Scientist: The target is hydrogenase 3 maturation protease from Methanocella: MDRFSGLEAKLKARVGDLSPEKVVFVGVGNRSRGDDAVGPAVIDMLADRVPQAIDAGPAPENVTGLIKRLKPSAVVFIDALLFRDLPPGTPAIVETGDIRHLGESTHTLSLDVVMEYLKAETGADVFMIGVQPERIADGEGMTPGLETATEKIASAIASALKKG

The starting design is an 84-residue minibinder: MTEEQKEITEHLISFIRFLLRNLDNDNKKFSEERMFEIFKELLRHIGEVFPDAAEKIEGGEYNSLEEVKEALKEILEKLEEKLQ

Where do they meet?

Colleague: All structures and binding outcomes here are computed predictions, not assay results. The binder's first two helices and a loop cover a hydrophobic target patch of Leu109, Val113, Tyr117 and Ala120. Around it lie charged target residues, including Glu61, Lys68, Arg100, Asp112 and Glu116.

Scientist: In the binder's second helix, His45 rests against the target's Glu61. What does H45K do?

Colleague: Predicted binding is improved, and this mutant becomes the current lead. Lys45 forms a salt bridge with Glu61 and a hydrogen bond to target Asn62, so a long, positive side chain seems to suit this spot.

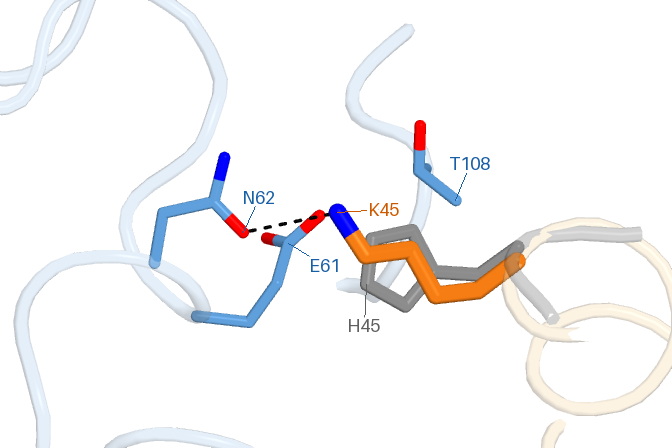
H45K near target Glu61, Asn62 and Thr108, with the old side chain gray, the new one orange and target residues blue. These views use one predicted model apiece and draw its polar contacts as dashes; the text goes by what most predictions agree on, which may be fewer bonds.

Scientist: What about F18W/E48Q? First-helix Phe18 touches target Glu116, Tyr117 and Ala120, while second-helix Glu48 has no lasting contact.

Colleague: The pair is predicted to be beneficial, and both edits carry forward. Trp18 keeps those partners and adds target Val113, while Gln48 stays unengaged. Binder His11 also trades target Gly65 for Glu61 and Thr64. The larger ring may cover the patch better, though neither edit is tested alone.

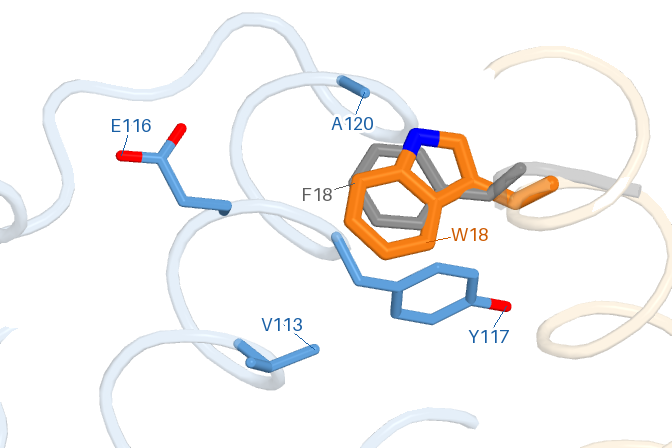
F18W with target Val113, Glu116, Tyr117 and Ala120.

Scientist: Phe15, in the first helix, lies against target Val113 and Tyr117. How does F15W fare?

Colleague: It is predicted to bind far worse. Trp15 additionally reaches target Thr64, Leu109 and Val114, but binder His11, Trp18 and Lys29 each lose some packing. The bulkier ring probably unsettles the surrounding fit.

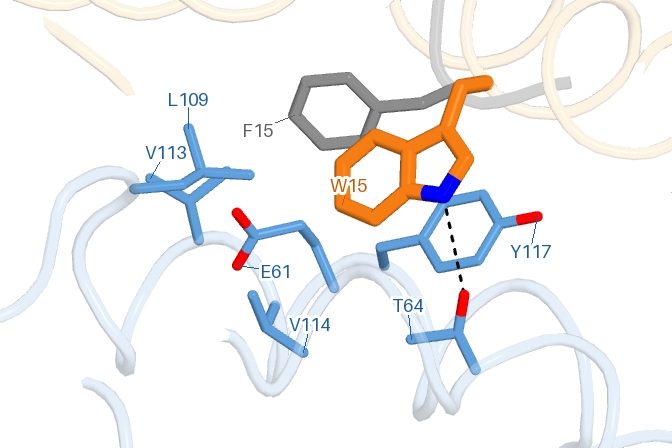
F15W with target Thr64, Leu109, Val113, Val114 and Tyr117.

Scientist: And F15I, at that same contact with Val113 and Tyr117?

Colleague: That is a predicted loss. Ile15 retains only Tyr117, and binder His11 loses its hydrogen bonds to target Glu61 and Thr64. A shorter, branched side chain apparently cannot span the patch.

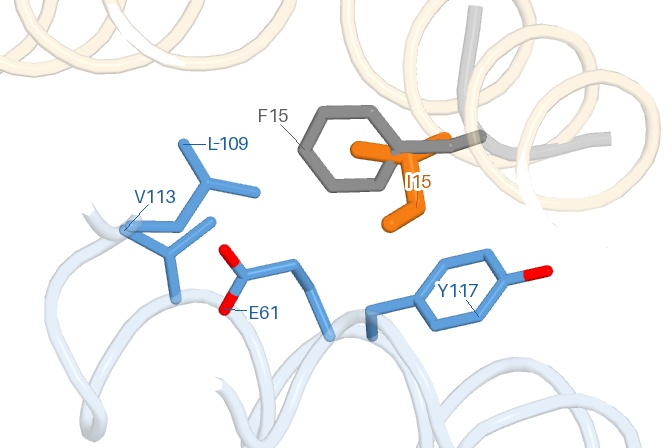
F15I with target Leu109, Val113 and Tyr117.

Scientist: Ile38, in the second helix, also meets target Val113. What happens with I38N?

Colleague: Predicted binding is sharply reduced, and no reliable bound arrangement emerges. A polar amide is probably costly to bury against valine.

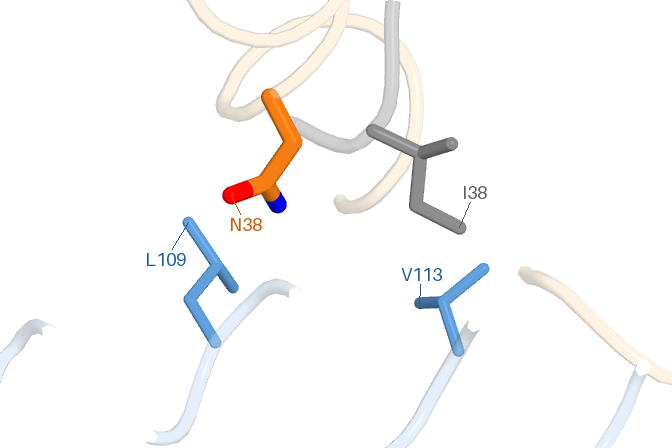
I38N, overlaid on the earlier design's pose, with target Leu109 and Val113.

Scientist: Back at binder Phe15, over Val113 and Tyr117, what about F15Q?

Colleague: It is predicted to be strongly deleterious, with the binder's placement uncertain. Alongside the tryptophan and isoleucine mutants, this suggests the position needs both phenylalanine's shape and its nonpolar character. Phe15 stays.

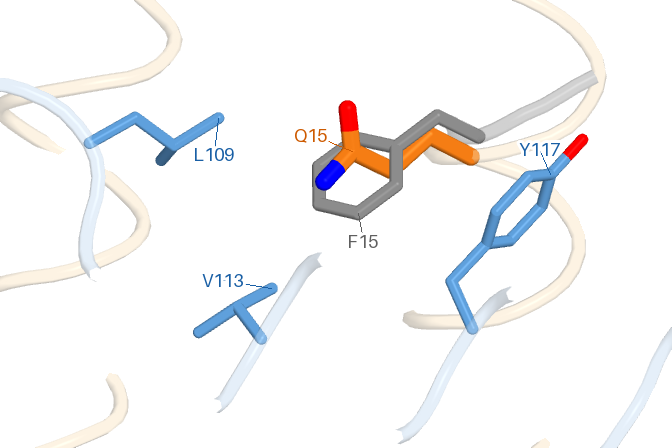
F15Q with target Leu109, Val113 and Tyr117.

Scientist: Second-helix Glu41 sits against Ser110 in a target loop. What does E41F give?

Colleague: This mutant is predicted to bind worse. Phe41 contacts target Glu61 and Leu109 instead, and binder His11 loses its hydrogen bonds. The loop's edge may prefer a polar partner to a rigid ring.

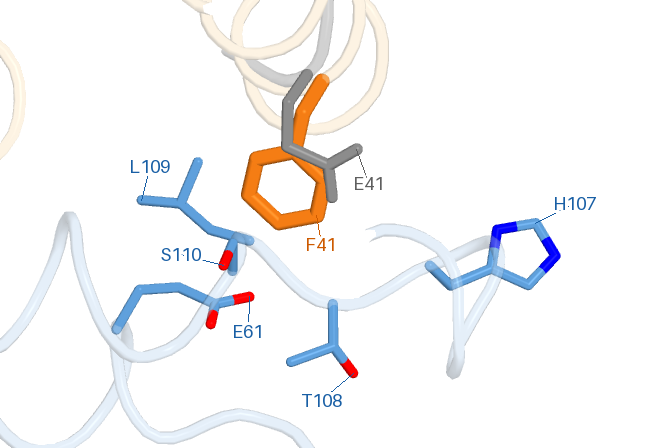
E41F with target Glu61, Leu109 and Ser110.

Scientist: On the same helix, Arg34 forms a salt bridge with target Asp112, bonds to the Leu109 backbone and leans on the like-charged Arg100. How about R34E?

Colleague: Predicted binding is reduced. Glu34 still touches Arg100 but loses the other partners. Pairing with Asp112 likely matters more than relieving repulsion from Arg100.

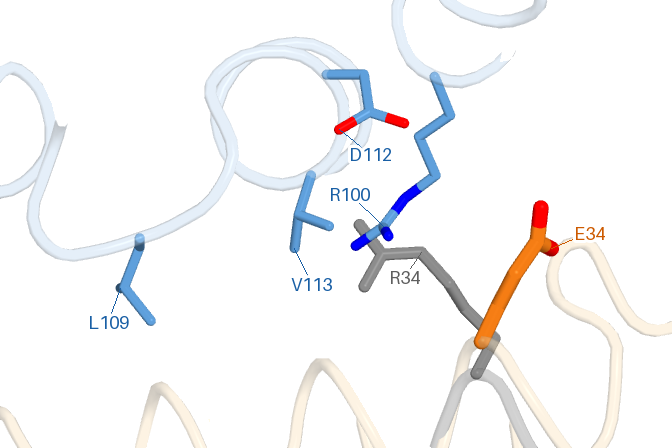
R34E with target Arg100, Leu109 and Asp112.

Scientist: F30M/R34I changes that arginine along with the binder's loop residue Phe30, which contacts target Val113 and Glu116. What follows?

Colleague: A large predicted loss, with no dependable complex to inspect. Removing the Asp112 salt bridge may contribute, but the two edits' effects cannot be separated.

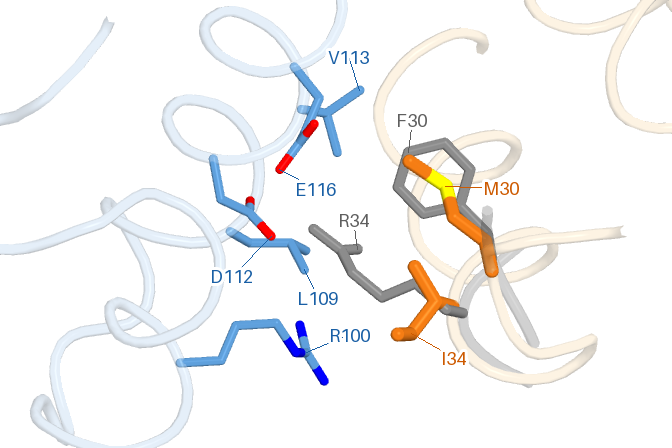
F30M/R34I, overlaid on the earlier design's pose, with target Arg100, Asp112, Val113 and Glu116.

Scientist: And I8H/R34Q, which replaces the same arginine plus first-helix Ile8, a neighbor of target Asn62?

Colleague: Predicted binding is greatly reduced, so the current lead stands. His8 only grazes Asn62, and Gln34 keeps just Arg100. The missing salt bridge is again a suspect, though poorer packing at position 8 could also matter.

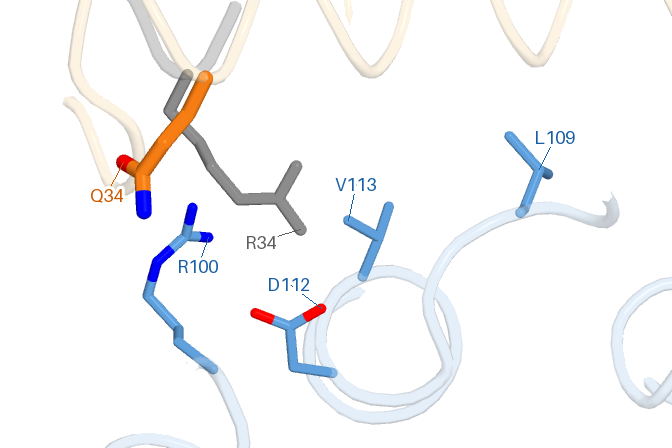
R34Q with target Arg100, Leu109 and Asp112.

Scientist: First-helix His11 hydrogen-bonds to target Thr64 and the Glu61 backbone, and presses against both residues and Tyr117. What does H11A do?

Colleague: It is predicted to bind far better and becomes the current lead. Ala11 merely brushes that surface, while binder Glu7 gains a hydrogen bond to the backbone of target Leu66. Histidine may crowd the site despite its bonds, so that a smaller residue lets the helix settle.

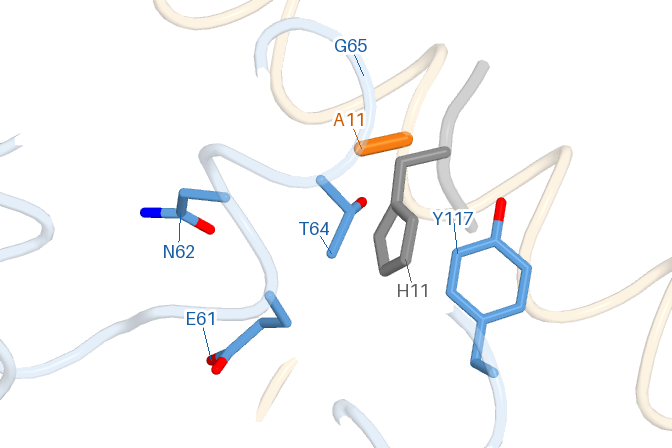
H11A with target Glu61, Thr64, Gly65 and Tyr117.

Scientist: With Ala11 in such light contact, what about A11N?

Colleague: The edit is predicted to be neutral, so alanine stays. Asn11 bonds to the backbones of target Asn62 and Gly65, while binder Glu7 loses its Leu66 bond. These changes may cancel, and asparagine is still smaller than histidine.

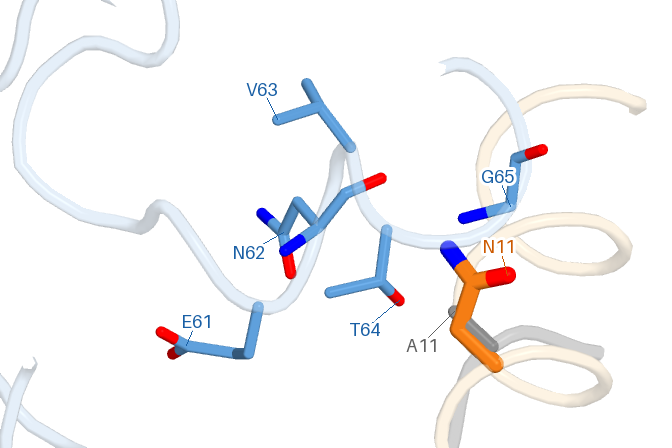
A11N with target Asn62, Thr64 and Gly65.

Scientist: Nearby binder Ser14 hydrogen-bonds to target Lys68 and Tyr117. How does A11N/S14A compare with the current lead?

Colleague: Predicted binding is essentially unchanged, and neither edit is kept. Asn11 makes the same backbone bonds, while Ala14 only skims Lys68 and Tyr117. Since A11N alone is neutral, the serine's bonds appear dispensable in this setting.

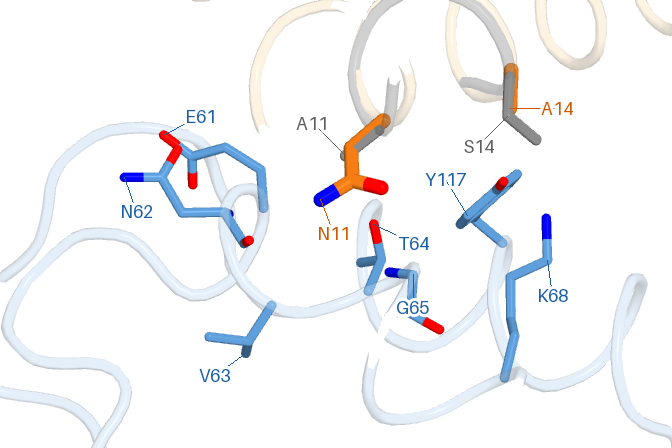
A11N/S14A with target Asn62, Gly65, Lys68 and Tyr117.

Scientist: The binder's Phe30 now hardly reaches target Val113. What does F30Y change?

Colleague: There is no clear predicted gain or loss, and Phe30 remains. Tyr30 lightly touches target Val113 and Glu116, and binder Trp18 regains Val113. The added hydroxyl seems to find little to do.

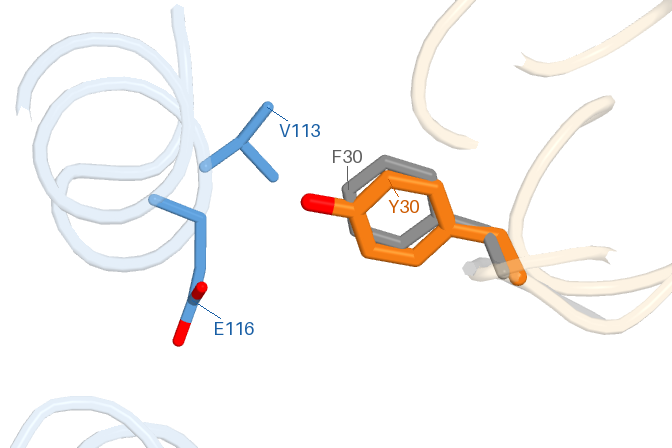
F30Y with target Val113 and Glu116.

Scientist: First-helix Glu7 has its Leu66 bond and a salt bridge to target Arg69, while Lys29 in the binder's loop pairs with target Glu116. What about E7S/K29Y?

Colleague: The pair is predicted to be deleterious and is dropped. Ser7 makes no persistent contact, and Tyr29 just grazes target Glu116 and Ala120. Lost charge pairing is the likely cause, though either edit could dominate.

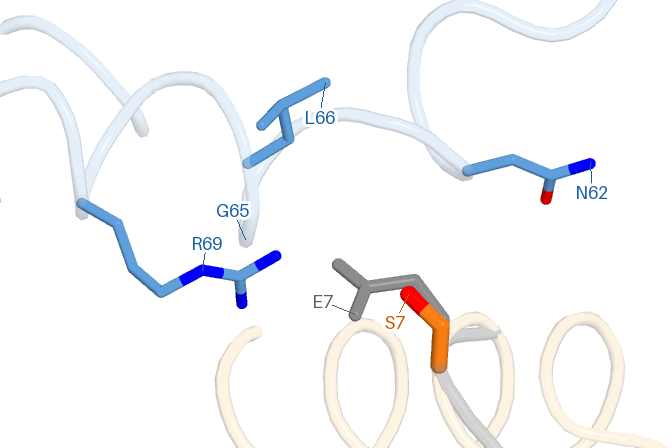
E7S with target Leu66 and Arg69.

Scientist: Second-helix Glu37 forms a salt bridge with target Arg100. How does E37Q fare?

Colleague: It is predicted to bind about as well, so Glu37 stays. Gln37 hydrogen-bonds to Arg100, which apparently substitutes for the charge pair.

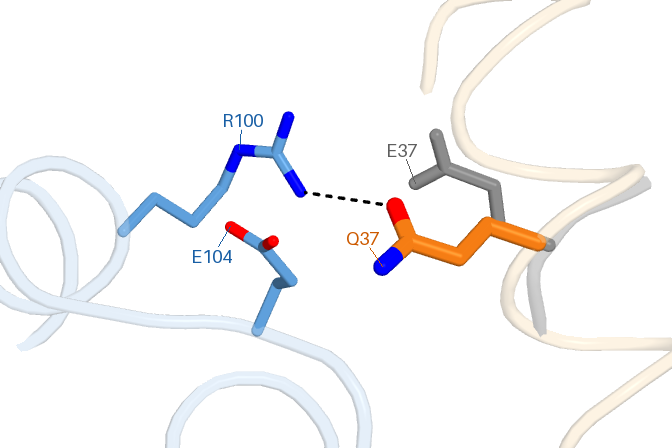
E37Q with target Arg100 and Glu104.

Scientist: Which design comes out best overall?

Colleague: The one carrying H11A/F18W/H45K/E48Q, which has a confidently modelled interface and is predicted to bind far better than the start: MTEEQKEITEALISFIRWLLRNLDNDNKKFSEERMFEIFKELLRKIGQVFPDAAEKIEGGEYNSLEEVKEALKEILEKLEEKLQ

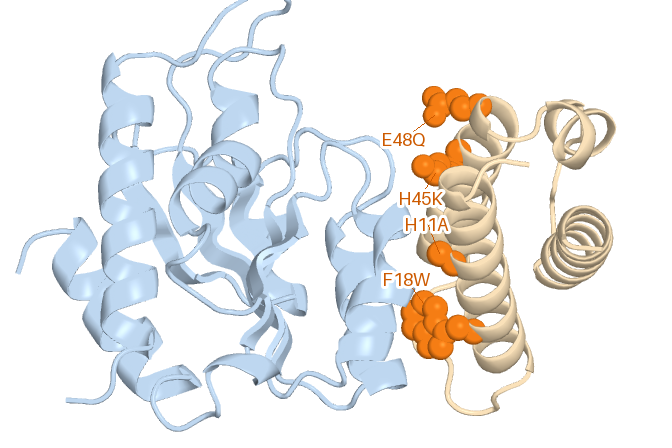
The final complex, with the target pale blue, the binder pale orange and side chains that differ from the start as orange spheres.

Scientist: So what does this target want from a binder?

Colleague: The predictions favor a closely fitted hydrophobic center, with binder Phe15 over target Val113 and Tyr117, and binder Ile38 against Val113. Trp18 extends that cover, though its predicted benefit comes from a paired edit. Around the center, they favor positive binder residues facing target acids: Arg34 to Asp112 and Lys45 to Glu61. Binder Glu41 suits the target's Ser110 loop, and binder Glu7 and Lys29 are worth keeping together. Binder position 11 does best with something compact, alanine or asparagine, while positions 14, 30 and 37 tolerate conservative edits.

They disfavor polar amides at binder positions 15 and 38, a larger or branched replacement for Phe15, phenylalanine at 41, histidine at 11 and giving up Arg34.